Our target was MinC from Pseudomonadota, a probable septum site-determining protein, of a family that helps bacteria position cell division. The site was a stretch of strands and adjoining loops, with a largely hydrophobic surface, and the binder was a nanobody.

The target sequence: MSTGAPTSQKTALEFKSTSLTVPVLLLASNDISLIDQQLKEKVVQAPEFFKNSPLLIDLQKLNAQNLPIDFTEIVAIVRQHGFMPIGLRGGNEQQNGDALAMNLPQHSLHGSNVPLVNKAPAKTLPTPAPEEQKQTSQSIENKLVTQPIRSGQRVYAKGDLIVTATVSAGAEIMAEGNIHIYGSLRGRALAGVLGNVNSRIFCSDLQAELISIAGIYQLSDDLSKYPAHKPVQISLDNQTLIIKDI

The starting nanobody: EVQLVESGGGVVQPGGSLRLSCAASGFILSKTFMYWYRQAAGIERELIASIFPLDITLYVDSVKGRFTISRDNSENTMYLQMNSLRAEDTGLYYCAKLTLISDPPGLPGVPAHYWGQGTLVTVSS

The two are predicted to dock like this:
Amino acid sequence: MSTGAPTSQKTALEFKSTSLTVPVLLLASNDISLIDQQLKEKVVQAPEFFKNSPLLIDLQKLNAQNLPIDFTEIVAIVRQHGFMPIGLRGGNEQQNGDALAMNLPQHSLHGSNVPLVNKAPAKTLPTPAPEEQKQTSQSIENKLVTQPIRSGQRVYAKGDLIVTATVSAGAEIMAEGNIHIYGSLRGRALAGVLGNVNSRIFCSDLQAELISIAGIYQLSDDLSKYPAHKPVQISLDNQTLIIKDI
Amino acid sequence: EVQLVESGGGVVQPGGSLRLSCAASGFILSKTFMYWYRQAAGIERELIASIFPLDITLYVDSVKGRFTISRDNSENTMYLQMNSLRAEDTGLYYCAKLTLISDPPGLPGVPAHYWGQGTLVTVSS
Repeated sequence: MSTGAPTSQKTALEFKSTSLTVPVLLLASNDISLIDQQLKEKVVQAPEFFKNSPLLIDLQKLNAQNLPIDFTEIVAIVRQHGFMPIGLRGGNEQQNGDALAMNLPQHSLHGSNVPLVNKAPAKTLPTPAPEEQKQTSQSIENKLVTQPIRSGQRVYAKGDLIVTATVSAGAEIMAEGNIHIYGSLRGRALAGVLGNVNSRIFCSDLQAELISIAGIYQLSDDLSKYPAHKPVQISLDNQTLIIKDI
Repeated sequence: EVQLVESGGGVVQPGGSLRLSCAASGFILSKTFMYWYRQAAGIERELIASIFPLDITLYVDSVKGRFTISRDNSENTMYLQMNSLRAEDTGLYYCAKLTLISDPPGLPGVPAHYWGQGTLVTVSS
């Protein structure tokens, strides 16, 4: 798109975004001969699918087990089998440096690509606090629903979900982010459905069949002890759902 | 330890059907958020279906009406029934489990998935 037509400046280039999903080679063993053999077997099974295919190399599982592997050697092997490696994820510092030296980018993951449980404590540095981004997710899929959500209906938002009406029993509302219900919640509400533990549910009247944040949930029997018709906020603290007055 | 083992992939003609299985060990599948993802060549891994406690399900538009996610609690196994398969359904299919990495003290959880190894589905004439 040129800016300012008739423009005093030429436009030589334009950045556009696109989505491209590549196969991921997840290595479970550091045995180079075994890796080579199994790659050969996979390519033979579906040669047209894998030939000249871009490939992301994932070392998370090996590094979580402290199993050493030479990234340069893996790149050579995958190229011998006709793959086109496009980068590395889950590498240690040496492997990331080797990837950079080969002009292969590191692919970091936002959110859900799981380091194995054994890898969780690696970032004990206090770096996150001063670099706290106000806008860690720039989701464009926040959703506003102003009409009642009735039994059998399902609503899903990739961002936050705001409902300014009743959510009837048998209705299901889900969001990857927060959920706000300015009305009665009689159905099921699931915030942070991809695991965002910082998600919250706000509702004016909690009479839900189920509430959930990031996979931790409570059912109506557990919720019956909270007074109806009272605004509440629901959050997750140390794997426990906390229901507080607003 | 948590293990997820996919099976049931194979070669099928367009319009055909396949049933994928995800055998789980190390946790109770029916109390856990579970997912199916797929990864076609040259495309990022994409969510296609989810099953949550109380059999709450979520499907992306491209598979609604053709794919059905389910589970068998006695076998601790999740399934993906794929009908009316198309060429664009070709890819690696992964099951995934939600894991809260933030279980250590003082760490709020960053969302995480535990992944299986994948099973290949090829839809071709």

Every structure and binding effect you will meet here was computed, and none was measured. Numbering ran sequentially along each chain, without an antibody scheme.

At the start, the binder's Phe33, Phe52 and Ile56 gathered around target Leu190, while its CDR3 loop rested Leu98 and Leu100 on neighbouring surface. Each candidate was made from the running best and compared with it.

## Candidate 1

We began with p.Tyr35Ile and p.His113Trp. In CDR1, Tyr35 had hydrogen-bonded to the backbone of target Val193 and leaned on Leu194; in CDR3, His113 had grazed target Ser112 and Leu194. According to the prediction, the pair made the binder far worse at holding the target. No reliable pose emerged. Isoleucine could not have kept that hydrogen bond, but the bulky tryptophan may also have mattered.

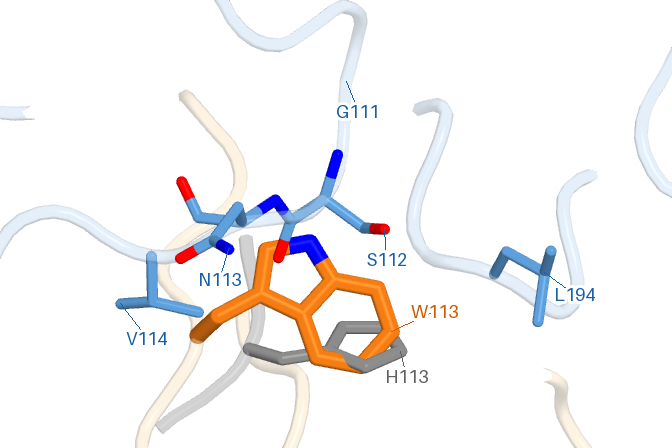
Here p.His113Trp is overlaid on the earlier pose near target Ser112 and Leu194, with the old side chain gray, the new one orange and target residues blue. Each close-up shows one of several predicted models, with close polar atoms joined by dashes; the text follows the consensus of the predictions, so the two can differ.

## Candidate 2

Next came p.Phe52Pro, p.Leu100His and p.Pro108Tyr. Phe52, in CDR2, had covered target Met174, Leu190 and Val193. In CDR3, Leu100 had met target Ile216 and Gln239, and Pro108 had brushed target Asn198. Predicted binding strength seemed far lower than for the running best, and the binder could not be placed with confidence. Lost hydrophobic contact was a plausible cause, though no single mutation could be blamed.

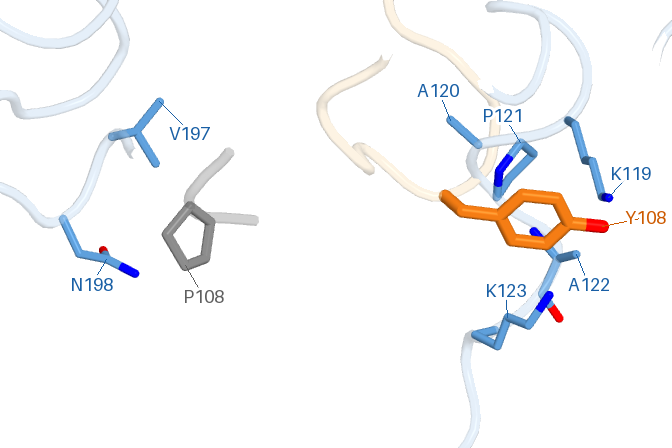
The p.Pro108Tyr mutation is overlaid on the earlier pose near target Val197 and Asn198.

## Candidate 3

Now consider p.Asp103Gly, at a CDR3 aspartate with no lasting target contact. When the binder took it on, the computed result was a large improvement in binding, and this became the running best. The binder adopted a different pose, with the Gly103 backbone hydrogen-bonded to target Asn238. Glycine's flexibility, or removal of the charge, may have let the loop approach.

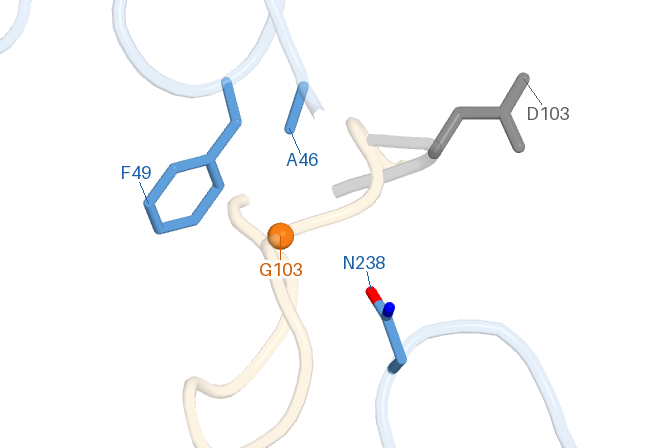
For p.Asp103Gly, the old binder is overlaid on the new pose near target Phe49 and Asn238.

## Candidate 4

The mutation p.Leu58Gln replaced a CDR2 leucine that lay against target Tyr156. As a result, much predicted affinity was lost. The glutamine still reached target Tyr156, and Met174 too, but the pose moved, parting binder Tyr35 from target Leu194 and loosening binder Leu100 from target Gln239. A polar amide probably suited this greasy patch poorly.

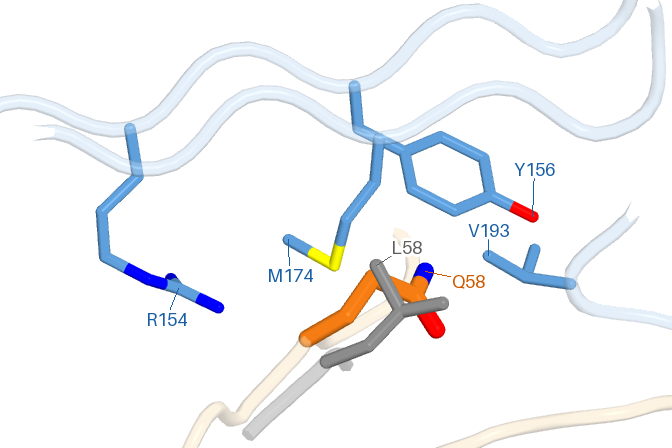
The p.Leu58Gln mutation is shown with target Tyr156 and Met174.

## Candidate 5

With p.Gly109Glu, a charged side chain entered CDR3 where glycine had skimmed target Val197 and Asn238. The forecast was that recognition would continue about unaltered, so the running best stayed. In a shifted pose, the glutamate touched target Asn238 and Gln239 and hydrogen-bonded to the latter's backbone. The cost of shedding water from the charge may have cancelled those gains.

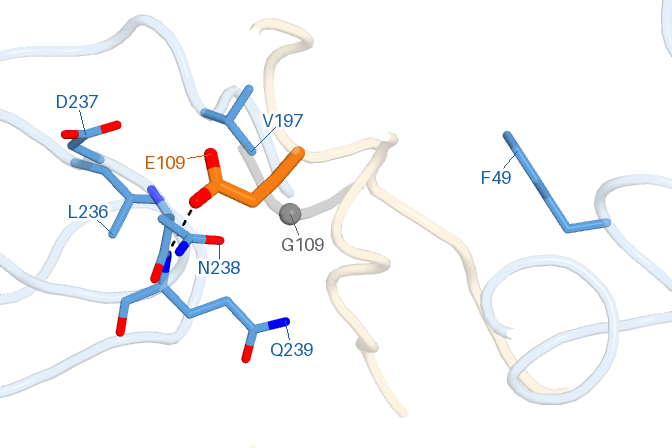
The p.Gly109Glu mutation is shown with target Val197, Asn238 and Gln239.

## Candidate 6

This candidate combined p.Tyr35Phe, p.Ser102Leu and p.Gly103Tyr. The old residues had hydrogen-bonded to target Val193, Gln239 and Asn238, respectively. According to the prediction, the binder became far worse at holding the target. The replacements lay against target Leu194, Gln239 and Phe49 without those bonds. As the pose shifted, binder Leu98 left target Ala214, and binder Leu100 lost its backbone bond to target Gln239. Nonpolar contact apparently could not replace the hydrogen bonding.

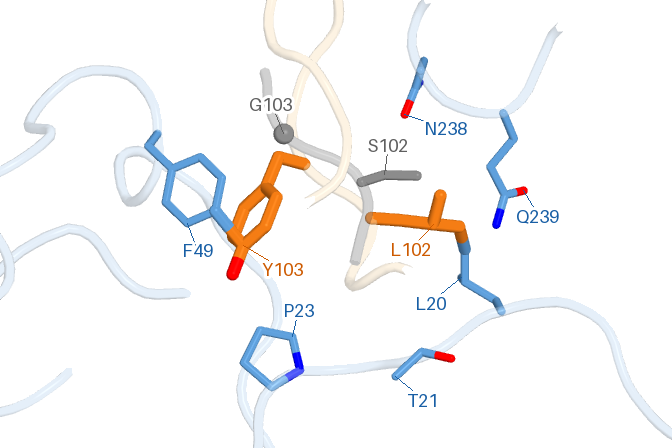
For p.Ser102Leu and p.Gly103Tyr, the old binder is overlaid on the new pose near target Phe49, Asn238 and Gln239.

## Candidate 7

In CDR2, p.Leu54Gly changed a leucine nestled against target Arg188 and Leu210. Modelled binding strength seemed far lower than for the running best, with no dependable pose. Removing the side chain probably sacrificed hydrophobic contact and may have slackened the loop.

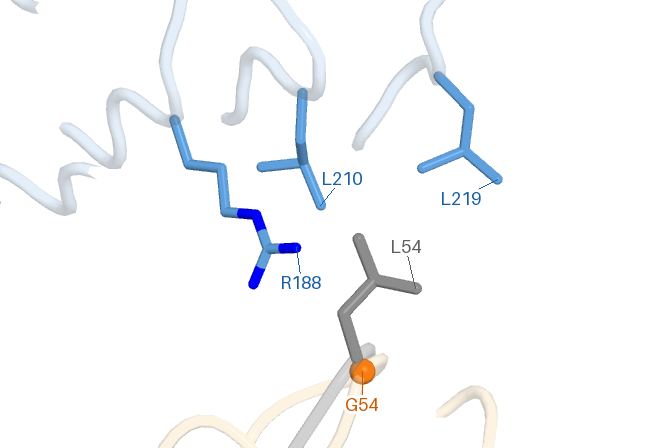
The p.Leu54Gly mutation is overlaid on the earlier pose near target Arg188, Leu210 and Leu219.

## Candidate 8

Then came p.Ile56Arg, p.Val110Ser and p.Pro111Ile. Ile56, in CDR2, had sat among target Glu172, Met174, Arg188 and Leu190. In CDR3, Val110 had touched target Phe49, and Pro111 had met target Gly195 and Val197. Taking on all three brought a large predicted loss of binding and left the pose uncertain. A long, positive side chain beside target Arg188 was one suspect, but it was never tested alone.

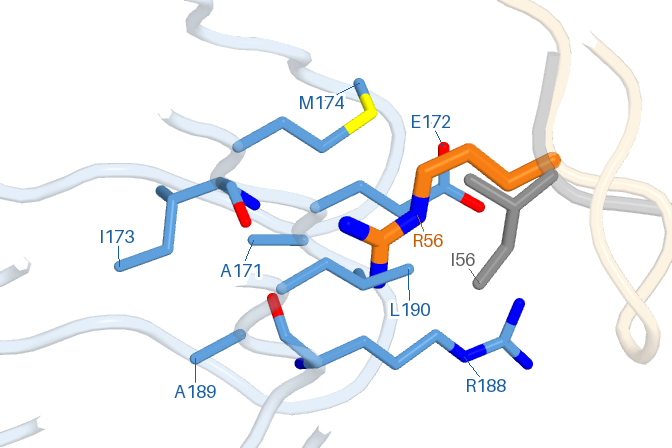
The p.Ile56Arg mutation is overlaid on the earlier pose among target Glu172, Met174, Arg188 and Leu190.

## Candidate 9

Here we had p.Phe52Ala, p.Leu58Phe and p.Ile101Leu. Binder Phe52 had covered target Met174, Leu190 and Val193; binder Leu58 and Ile101 had touched target Tyr156 and Phe49, respectively. As a result of these mutations, much computed affinity was lost. With no trustworthy pose, losing the ring at position 52 was only a plausible explanation.

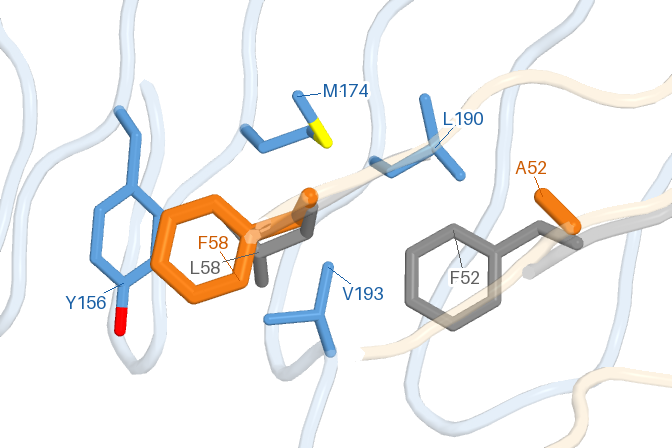
Both p.Leu58Phe and p.Phe52Ala are overlaid on the earlier pose near target Tyr156, Met174, Leu190 and Val193.

## Candidate 10

The mutation p.Leu98Tyr put a ring in CDR3 where leucine had rested on target Gly195 and Ala214. Should it be made, the prediction ran, recognition would deteriorate sharply. Tyrosine kept both partners, added target Gly215 and hydrogen-bonded to the Ala214 backbone. Yet the pose shifted, and binder Tyr35 came away from target Leu194. The larger side chain may have gained its contacts at the expense of the wider fit.

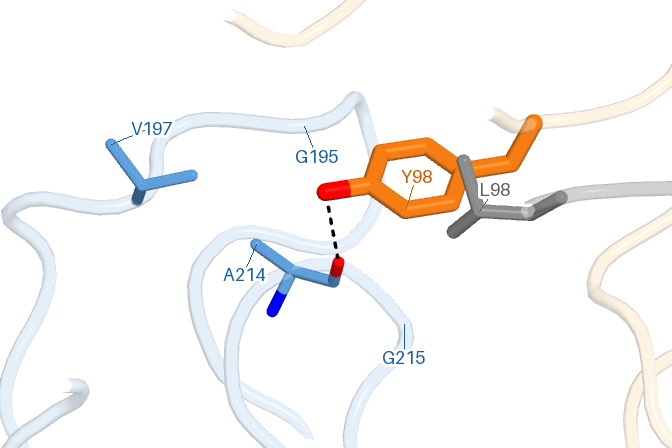
The p.Leu98Tyr mutation is shown with target Gly195, Ala214 and Gly215.

## Candidate 11

Together, p.Leu58Glu and p.Ile101Asp introduced acids where the old residues had met target Tyr156 and Phe49. According to the prediction, they made the binder far worse at holding the target. No convincing pose was found. Charges probably made poor partners for these aromatic rings, though the two effects could not be separated.

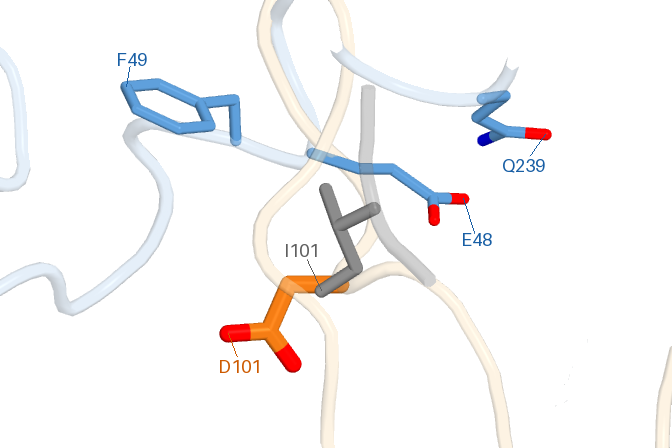
The p.Ile101Asp mutation is overlaid on the earlier pose near target Glu48, Phe49 and Gln239.

## Candidate 12

Both p.Ser102Pro and p.Ala112Tyr fell in CDR3. The serine had hydrogen-bonded to target Gln239, while the alanine had no regular partner. Predicted binding strength seemed higher than for the running best, and both mutations were carried forward.

The proline lay against target Gln239, and the tyrosine reached target Ala76 and Ile77. In the shifted pose, binder Gly106 and Leu107 made backbone hydrogen bonds to target Asp237 and Asn238, and binder Pro108 settled on target Val197, although binder Leu100 stopped leaning on target Gln239. Proline may have shaped the loop while tyrosine added surface; neither was tested alone.

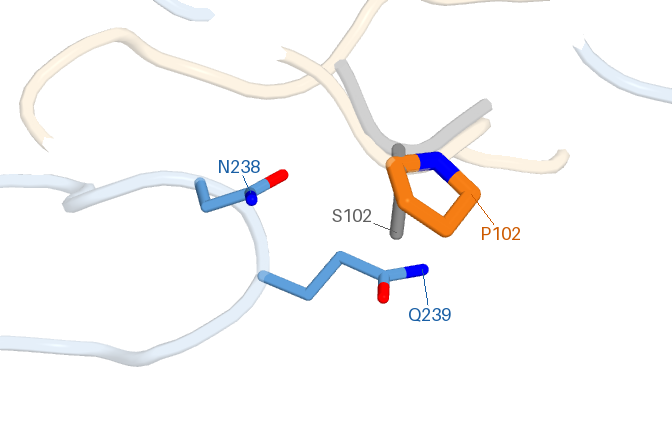
For p.Ser102Pro, the old binder is overlaid on the new pose beside target Asn238 and Gln239.

## Candidate 13

This candidate carried p.Thr32Asn, p.Ile101Leu and p.His113Phe. The CDR1 threonine had no stable contact, the isoleucine had grazed target Ala76, Asn238 and Gln239, and the histidine had brushed target Leu194. When the binder took these on, the expected result was an improvement in binding, and all three joined the running best.

The pose shifted, the phenylalanine pressed against target Leu194, and the backbone of binder Lys31 hydrogen-bonded to target Tyr217. The other two replacements made little or no contact. A nonpolar ring plausibly suited target Leu194, but the credit belonged to the set.

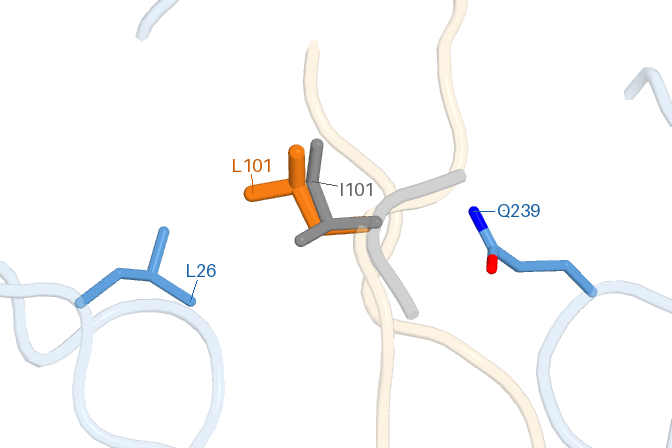
For p.Ile101Leu, the old binder is overlaid on the new pose near target Leu26 and Gln239.

## Candidate 14

In CDR1, p.Phe33Asn replaced a ring lying on target Leu190 and Gly215. As a result, predicted affinity was neither appreciably gained nor lost, and the running best stayed. The asparagine kept only target Gly215, and in the shifted pose binder Lys31 lost its bond to target Tyr217. The contacts did not explain this tolerance.

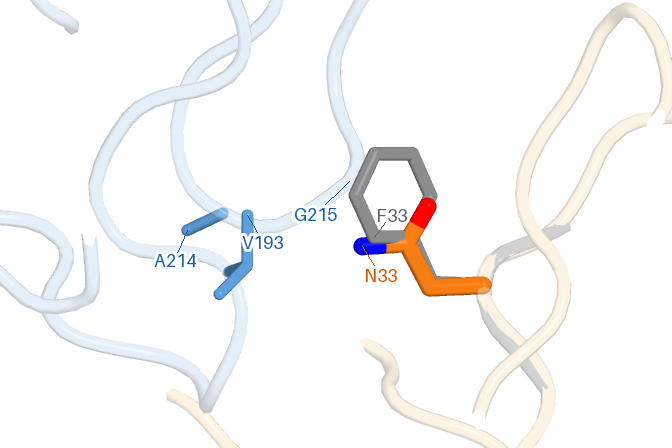
For p.Phe33Asn, the old binder is overlaid on the new pose near target Val193, Ala214 and Gly215.

## What the predictions favored

The overall best was candidate 13, predicted to bind far better than the start, with a confidently modelled interface. It carried p.Thr32Asn, p.Ile101Leu, p.Ser102Pro, p.Asp103Gly, p.Ala112Tyr and p.His113Phe.

Its sequence: EVQLVESGGGVVQPGGSLRLSCAASGFILSKNFMYWYRQAAGIERELIASIFPLDITLYVDSVKGRFTISRDNSENTMYLQMNSLRAEDTGLYYCAKLTLLPGPPGLPGVPYFYWGQGTLVTVSS

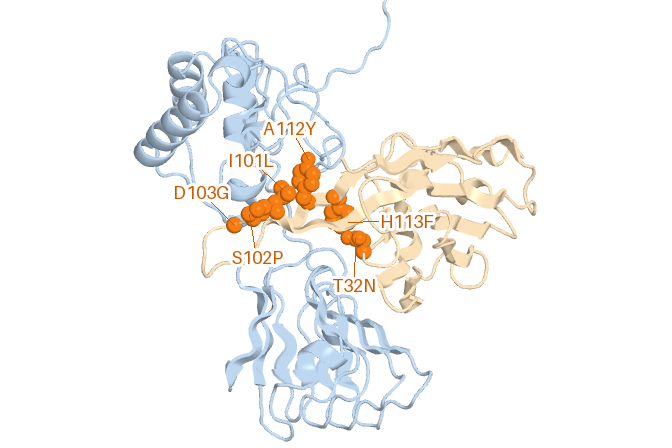
The whole final complex shows the target in pale blue and the binder in pale orange, with side chains that differ from the start as orange spheres.

So what did this target want? The predictions favored a hydrophobic CDR2, with binder Phe52, Leu54, Ile56 and Leu58 covering target Tyr156, Met174, Leu190 and Leu210. They favored binder Tyr35, with a hydroxyl for the backbone of target Val193, and leucines at binder positions 98 and 100. In CDR3 they favored Gly103, in a loop whose backbone hydrogen-bonded along target Asp237 to Gln239. Binder Pro102, Tyr112 and Phe113 belonged to the favored combinations, although their support, like that for positions 35, 52, 56 and 100, came only from grouped mutations.

The clearest things to avoid were glycine at binder position 54, a polar side chain at 58 and a bulky tyrosine at 98, while positions 33 and 109 each tolerated a polar replacement. In these predictions, a new contact was worth little if the rest of the interface slipped to make room for it.